Q: The target is the sporulation initiation factor Spo0A C-terminal domain-containing protein from Fournierella sp.

Target sequence: MNEQTYEQQLDRMLAELSVSKRLFGYPMLRRAVLLVAERPALIGAVTKELYPLVAAEFGMVPHQVEGAIRRALVSAWEKGDKMVQKVYFDHTISEKRGRPTNSEFIADLAERLRSGRVF

Starting nanobody: QVQLVESGGGLVQAGGSLRLSCAASGRTSDIAALGWFRQAPGKEREFVAAIDDEDGDTYYADSVKGRFTISRDNAKNTVYLQMNSLKPEDTAVYYCAAYPPDDWGTPAKFFKYWGQGTQVTVSS

Predicted complex (target, then binder):
Amino acid sequence: MNEQTYEQQLDRMLAELSVSKRLFGYPMLRRAVLLVAERPALIGAVTKELYPLVAAEFGMVPHQVEGAIRRALVSAWEKGDKMVQKVYFDHTISEKRGRPTNSEFIADLAERLRSGRVF
Amino acid sequence: QVQLVESGGGLVQAGGSLRLSCAASGRTSDIAALGWFRQAPGKEREFVAAIDDEDGDTYYADSVKGRFTISRDNAKNTVYLQMNSLKPEDTAVYYCAAYPPDDWGTPAKFFKYWGQGTQVTVSS
């Protein structure tokens, strides 16, 4: 029996990354990560499948979902702990790319849920 | 734990204006965003507009962009929907809804709190 759900683990990771629960993009990002954790192939079809699925659940259109998620991640990246960001996105240790894209952020967190590697 | 009460609905001629209000009470710290949805007879409920709590960013359905404006009075825990240039297609029951910051427990539950709705009827 699992002691925590994916939802609980994800909320802890988002808090560590300083993604604000008070932004409209938080629940959309949360849902996107959970969908990819259950269906990894969705990360290869973000615009065509993932965002439309999330948008349908919120009664919105896909570009609004993309925009809300992006704004939440921009805020988190600017305000968050750089050390924590390095732990999560070690593949960006060079820092030449800057903030991960929506897709990269979602993919990394979804993989951590599936692998059980949560900080 | 959060109650939402809409007001301001009514009958108006096409081209007219109405202002809807949504007063939030109870555990208002449970509100991360407030929004408006509407449901016309025989149709599915659809998104109209939303405003988030932290940055005050606004979001609009394409069908109302430029005609409707959402705003917030934090002192009164109230959100408003100013509806201008109303069309018969805007006829619907308008619902206020809220996203809580700390209760995202099930994937199917996105707006946890809903008002009872207010009728807007736009005559041609």

A: All structures here, and all verdicts on whether a substitution strengthens, weakens or preserves binding, are computed rather than measured.

Q: Numbering sequentially along the nanobody, what comes of changing aspartate 53 to asparagine in CDR2 and tyrosine 99 to threonine in CDR3?

A: The pair is expected to hurt, so the starting design remains the parent. In it, Asp53 forms a salt bridge with the target's Arg22, and Tyr99 rests against the target's Phe24. The variant has no reliable modelled pose. Losing either the charge or the large ring could be responsible.

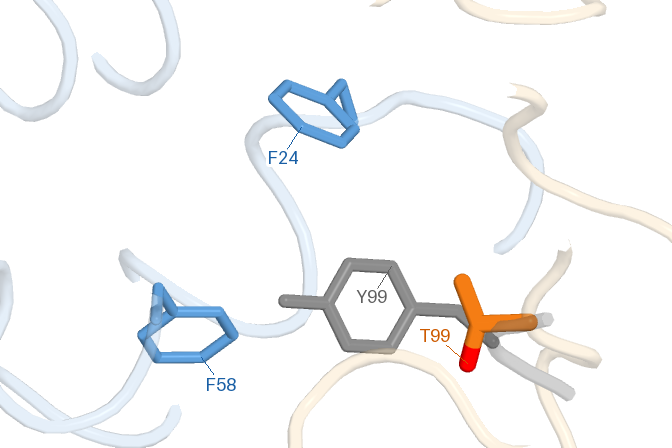
Tyrosine 99 to threonine, with the old side chain gray, the new one orange, and target residues Phe24 and Phe58 blue. The close-ups each come from a single predicted structure, whose polar contacts are dashed; the text counts only contacts that most of the models share.

Q: What about phenylalanine 110 to aspartate, in CDR3?

A: It ranks lower than the parent. Phe110 lies against the target's Phe58, and with aspartate the nanobody cannot be placed with confidence. A small, charged group is probably a poor partner for that aromatic surface.

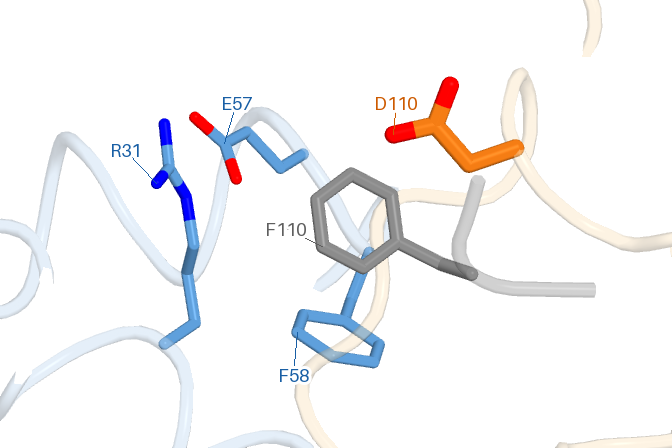
Phenylalanine 110 to aspartate, laid onto the parent's pose, with target residues Arg31, Glu57 and Phe58.

Q: And glutamate 54 to aspartate with aspartate 57 to serine, both in CDR2?

A: These are predicted to be tolerated, ranking about level with the parent, which is kept. Glu54 hydrogen-bonds to the target's Ser20, touches its Leu23 and pairs with its Lys79, whereas the shorter Asp54 simply rests against target Arg22 and Leu23. Ser57 still touches the target's Arg71 but lacks the salt bridge that Asp57 makes there. Neither salt bridge seems indispensable, perhaps because water competes for exposed charges.

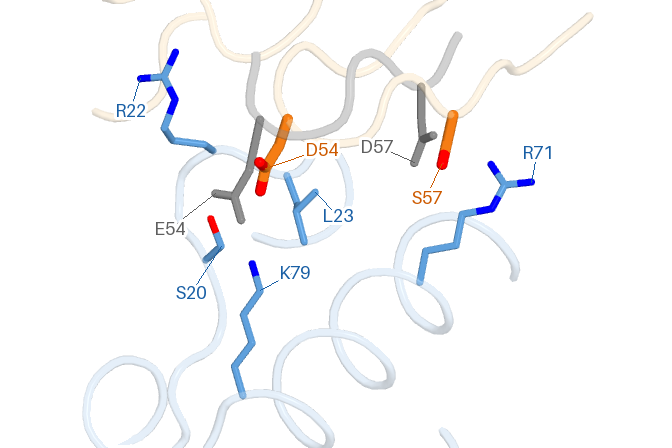
Glutamate 54 to aspartate and aspartate 57 to serine, with target residues Ser20, Arg22, Leu23, Arg71 and Lys79.

Q: In the same loop, how do glutamate 54 to isoleucine and aspartate 55 to histidine fare?

A: The predicted effect is negative. Both of the parent's acids touch the target's Leu23, and Glu54 also makes polar links to its Ser20 and Lys79. No dependable pose emerges for the variant. Removing acids beside a positively charged part of the target may be the problem, though the substitutions cannot be judged separately.

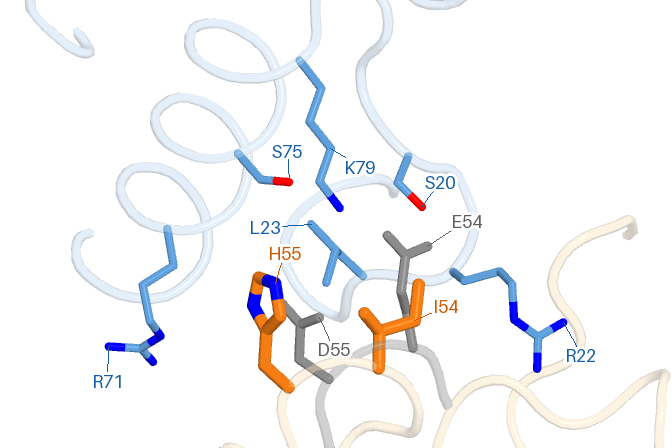
Glutamate 54 to isoleucine and aspartate 55 to histidine, with target residues including Ser20, Leu23 and Lys79.

Q: What if alanine 32 to threonine, in CDR1, accompanies aspartate 53 to glutamate?

A: That variant ranks lower. Ala32 and Asp53 both meet the target's Arg22, by packing and by a salt bridge respectively. The new contacts are unknown because the pose is uncertain. Glutamate keeps the charge, so the extra bulk at either position may disturb a close fit around the arginine.

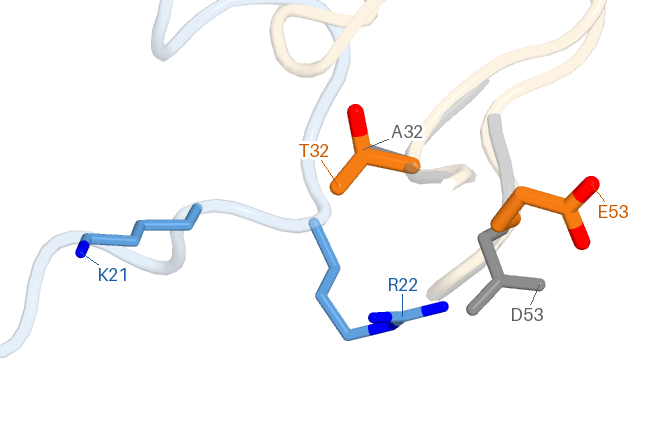
Alanine 32 to threonine and aspartate 53 to glutamate, laid onto the parent's pose, with target residues Lys21 and Arg22.

Q: How does aspartate 52 to tyrosine, in CDR2, compare?

A: It is expected to hurt. Asp52 only grazes the target loop formed by Arg22, Leu23 and Phe24, and the tyrosine variant finds no convincing placement. Light contact need not mean spare room, and a large ring may not fit here.

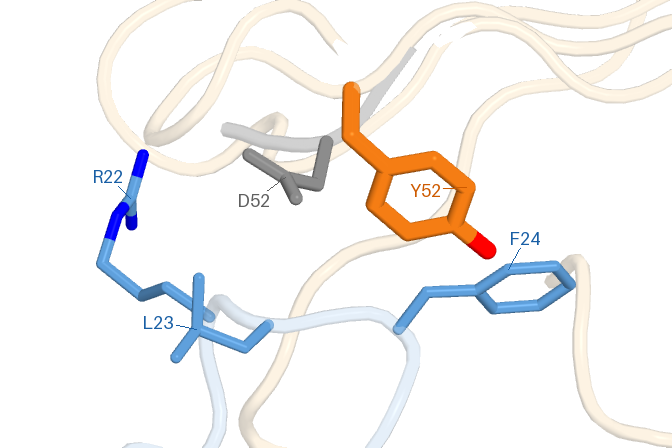
Aspartate 52 to tyrosine, with target residues Arg22, Leu23 and Phe24.

Q: What does alanine 108 to arginine do in CDR3?

A: It ranks far higher and becomes the parent. Ala108 has no consistent contact, and Arg108 merely brushes the target's Glu57. Elsewhere, the nanobody's Glu54 gains packing against target Ser20 and a backbone-to-backbone hydrogen bond with target Arg22, while its Phe110 reaches target Met28. Attraction to an acidic patch may help settle the whole nanobody, but the arginine's own contact hardly explains so large a gain.

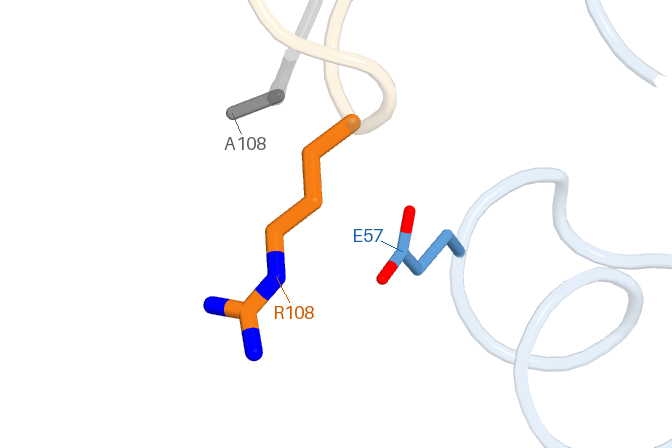
Alanine 108 to arginine, with the earlier nanobody laid onto the new pose beside target Glu57.

Q: On that parent, what about alanine 33 to phenylalanine in CDR1 and lysine 109 to glutamate in CDR3?

A: The predicted effect is negative, and neither is kept. Phe33 presses against the target's Phe24, which Ala33 only skims. The nanobody's Asp55 gains contact with target Leu23, but its Asp52 leaves target Phe24, and its Glu54 loses the packing with target Ser20 and the backbone bond to target Arg22. The ring may be displacing CDR2. Position 109 makes no lasting contact either way, although its charge reversal could still matter.

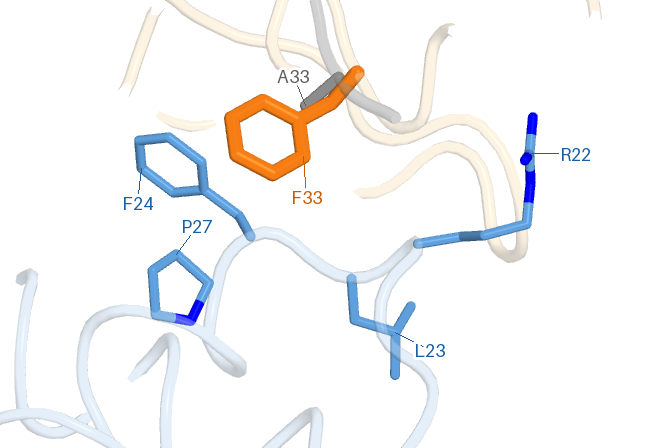
Alanine 33 to phenylalanine, with target residues Arg22, Leu23, Phe24 and Pro27.

Q: And aspartate 53 to serine, by itself?

A: It is predicted to be severely damaging. Asp53 lies against the target's Arg22 and forms a salt bridge with it, while the serine variant has no trustworthy pose. This isolates position 53 and suggests that a small, neutral hydroxyl cannot stand in for its carboxylate.

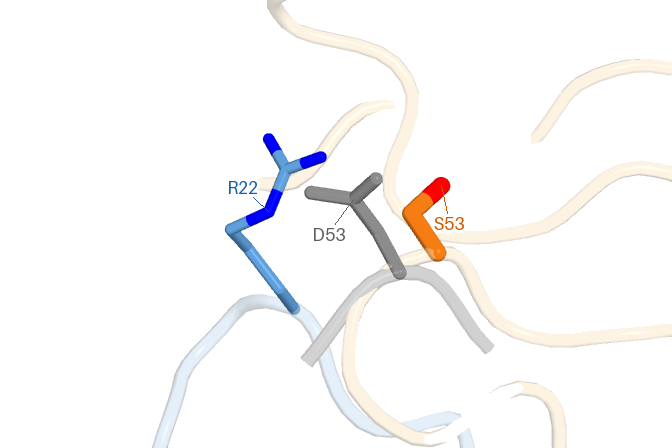
Aspartate 53 to serine, with target Arg22.

Q: What follows from isoleucine 31 to leucine in CDR1, together with tyrosine 99 to isoleucine?

A: The pair is expected to help, and both enter the parent. Leu31 keeps the hydrogen bond from its backbone to the target's Arg22. Ile99 stays against the target's Phe24, giving up the tyrosine's contact with target Pro27 and its hydrogen bond to the backbone of target Leu23.

The nanobody's Asp53 gains a backbone-to-backbone bond with target Arg22, while its Trp104 and Phe110 lose touch with target Lys21 and Met28, respectively. Better seating around Arg22 may outweigh those losses, but neither substitution can take the credit alone.

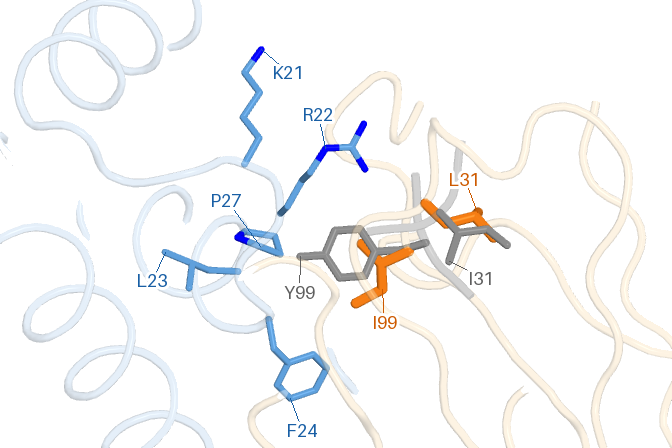
Tyrosine 99 to isoleucine and isoleucine 31 to leucine, with target residues Lys21 through Phe24 and Pro27.

Q: How about tryptophan 104 to phenylalanine, in CDR3?

A: It ranks lower than the new parent. Either ring sits against the target's Tyr26, Pro27 and Arg30, so the contact partners do not explain the difference. The larger indole plausibly covers this helical surface more fully.

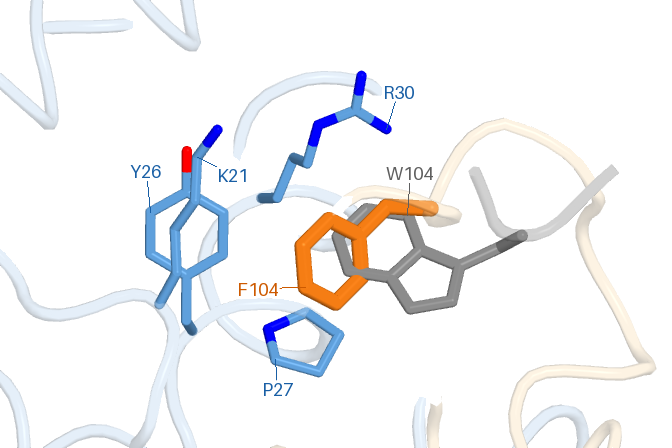
Tryptophan 104 to phenylalanine, with target residues Lys21, Tyr26, Pro27 and Arg30.

Q: What is the result of phenylalanine 110 to leucine?

A: It is expected to hurt. Leucine retains the contacts with the target's Pro27 and Phe58, and the nanobody's Pro107 even gains one with target Glu57. Since aspartate also ranks lower here, the site seems to prefer a broad aromatic face, which leucine lacks despite being hydrophobic.

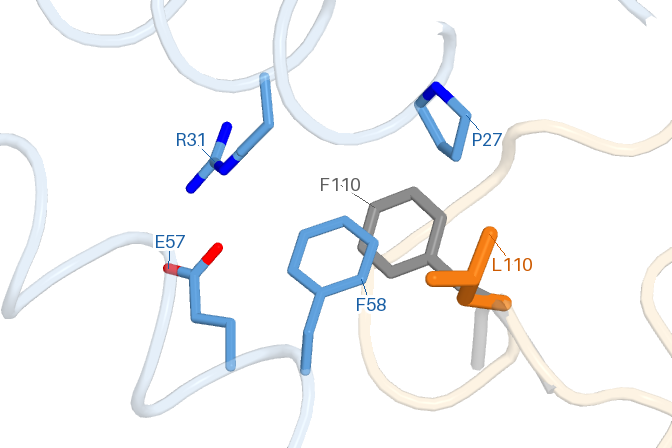
Phenylalanine 110 to leucine, with target residues Pro27, Arg31, Glu57 and Phe58.

Q: And aspartate 52 to tryptophan with isoleucine 99 to methionine?

A: The predicted effect is strongly negative. In this parent, Asp52 nestles against the target's Leu23 and Phe24, and Ile99 also meets that phenylalanine. The variant cannot be positioned reliably. Crowding at 52 would agree with the tyrosine result, though the flexible methionine may contribute.

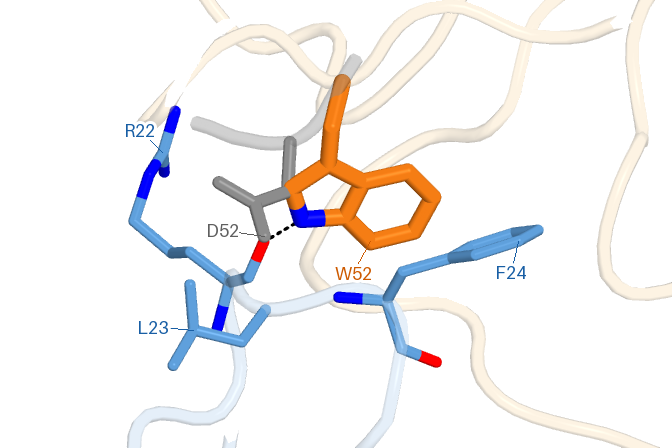
Aspartate 52 to tryptophan, with target residues Arg22, Leu23 and Phe24.

Q: What happens with arginine 108 to isoleucine?

A: It ranks far lower, so arginine stays. In this parent Arg108 lies against the target's Arg31, bringing like charges close, and the isoleucine variant yields no credible pose. That contact does not explain the preference. With both alanine and isoleucine well behind, a long, positive side chain seems to matter, possibly through attraction to acidic target residues nearby.

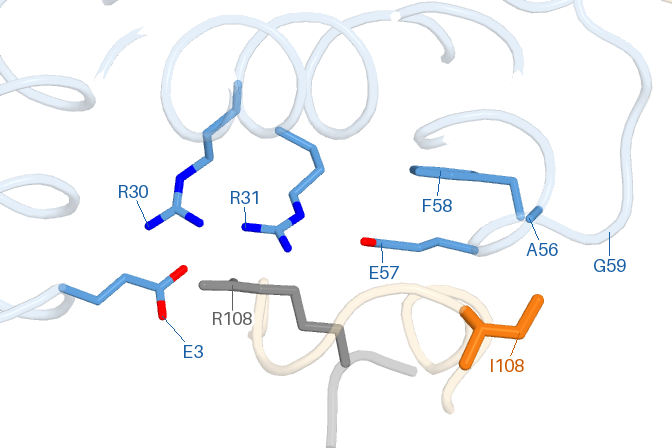
Arginine 108 to isoleucine, laid onto the parent's pose, with target residues including Glu3, Arg31 and Glu57.

Q: How does glutamate 54 to valine fare?

A: It is predicted to be highly damaging. Glu54 packs along the target's Ser20, Arg22 and Leu23, hydrogen-bonds to that serine and to the arginine's backbone, and forms a salt bridge with target Lys79. With valine, the pose is unresolved. Aspartate is tolerated in an earlier pair, while the pair containing isoleucine ranks lower, so this position probably suits an acid better than a branched hydrophobic residue.

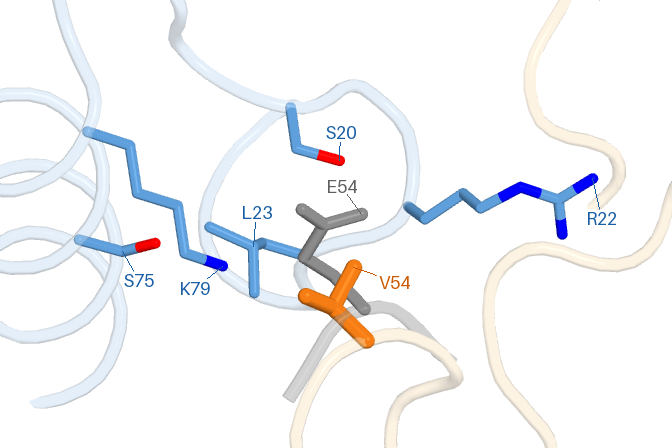
Glutamate 54 to valine, with target residues Ser20, Arg22, Leu23, Ser75 and Lys79.

Q: What about aspartate 53 to glutamate with proline 101 to tyrosine, the latter in CDR3?

A: This variant ranks far lower. The parent's Asp53 holds the target's Arg22 through packing, a salt bridge and a backbone bond, and its Pro101 touches target Lys21. No clear arrangement is predicted for the variant. Both variants carrying Glu53 fall behind, hinting that the acid's length matters, but neither isolates it, and the bulky tyrosine could also interfere.

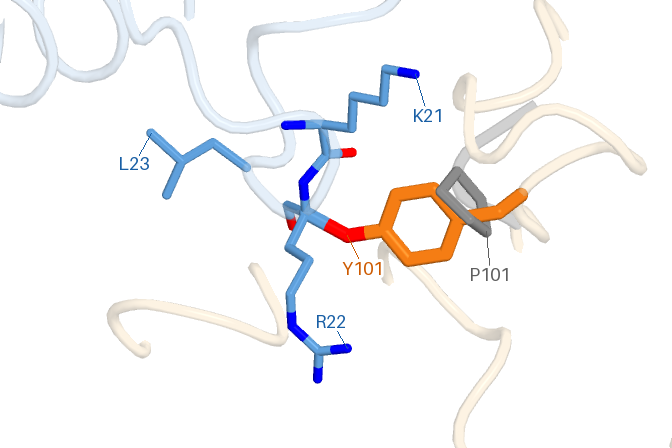
Proline 101 to tyrosine, with target residues Lys21, Arg22 and Leu23.

Q: And proline 101 to valine?

A: It is predicted to be strongly advantageous and is carried into the parent. Val101 keeps the proline's contact with the target's Lys21 and adds one with its Arg22, while the nanobody's Ala33 settles against target Phe24. A compact hydrophobic side chain may fit well along the carbon stretches of lysine and arginine. Removing proline's backbone constraint could also let CDR3 adjust.

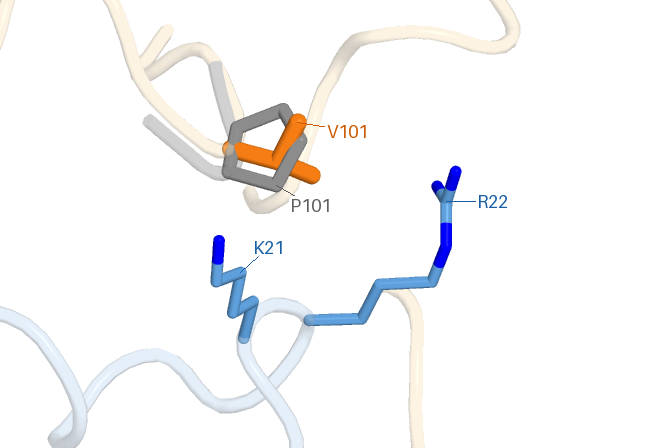
Proline 101 to valine, with target residues Lys21 and Arg22.

Q: What does alanine 33 to phenylalanine do on its own?

A: It is expected to hurt greatly, and the parent is retained. Ala33 touches the target's Phe24, whereas Phe33 also reaches its Arg22 and Leu23. The nanobody gains a hydrogen bond from its Tyr60 backbone to target Gln64, and contact between its Ile99 and target Phe58. However, its Ala32, Phe47 and Glu54 lose their packing against target Arg22, Phe24 and Ser20, respectively. As in the earlier Phe33 variant, the ring seems to make its contacts at the expense of the surrounding fit.

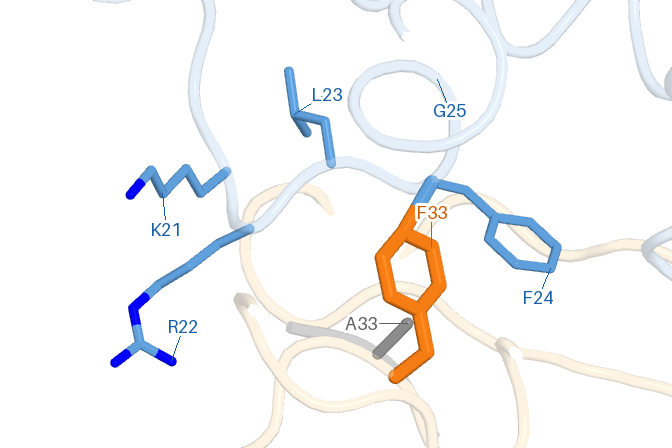
Alanine 33 to phenylalanine, with target residues Lys21 through Gly25.

Q: Which design ranks highest overall?

A: The one combining alanine 108 to arginine, isoleucine 31 to leucine, tyrosine 99 to isoleucine and proline 101 to valine. It ranks far above the start, and its interface is predicted with confidence.

Its sequence: QVQLVESGGGLVQAGGSLRLSCAASGRTSDLAALGWFRQAPGKEREFVAAIDDEDGDTYYADSVKGRFTISRDNAKNTVYLQMNSLKPEDTAVYYCAAIPVDDWGTPRKFFKYWGQGTQVTVSS

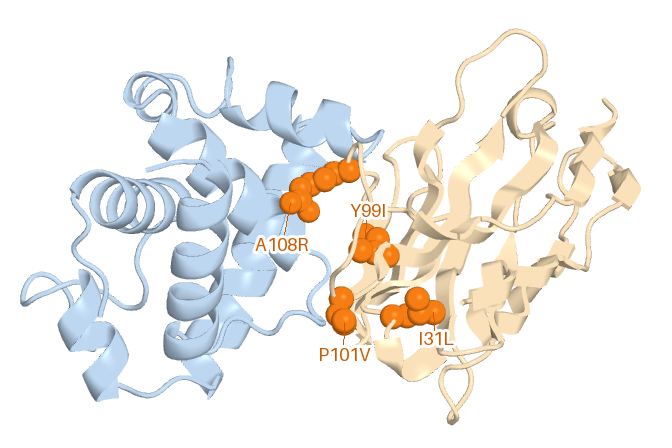
The whole final complex, with the target pale blue, the nanobody pale orange and side chains that differ from the start as orange spheres.

Q: What does this target want from a binder?

A: The predictions favor a close fit around the target loop from Ser20 to Phe24. Its Arg22 is held by the nanobody's Asp53 and the backbone of Ser29 and Leu31, with compact, hydrophobic Val101 alongside. Its Phe24 is surrounded by nanobody residues including Ala33, Phe47, Ala50, Tyr59, Ile99 and Phe111. An acid is also favored at nanobody position 54, near the target's Ser20 and Lys79.

On the target's helices, they favor large aromatic side chains: Trp104 against target Tyr26, Pro27 and Arg30, and Phe110 against target Pro27 and Phe58. Arginine is strongly preferred at nanobody position 108. It forms a salt bridge with the target's Glu7 in the final model, though its partner varies between designs.

In the nanobody, the predictions argue against bulky rings at 33 and 52, loss of the aspartate at 53, branched hydrophobic residues at 54 and 108, and smaller side chains at 104 and 110.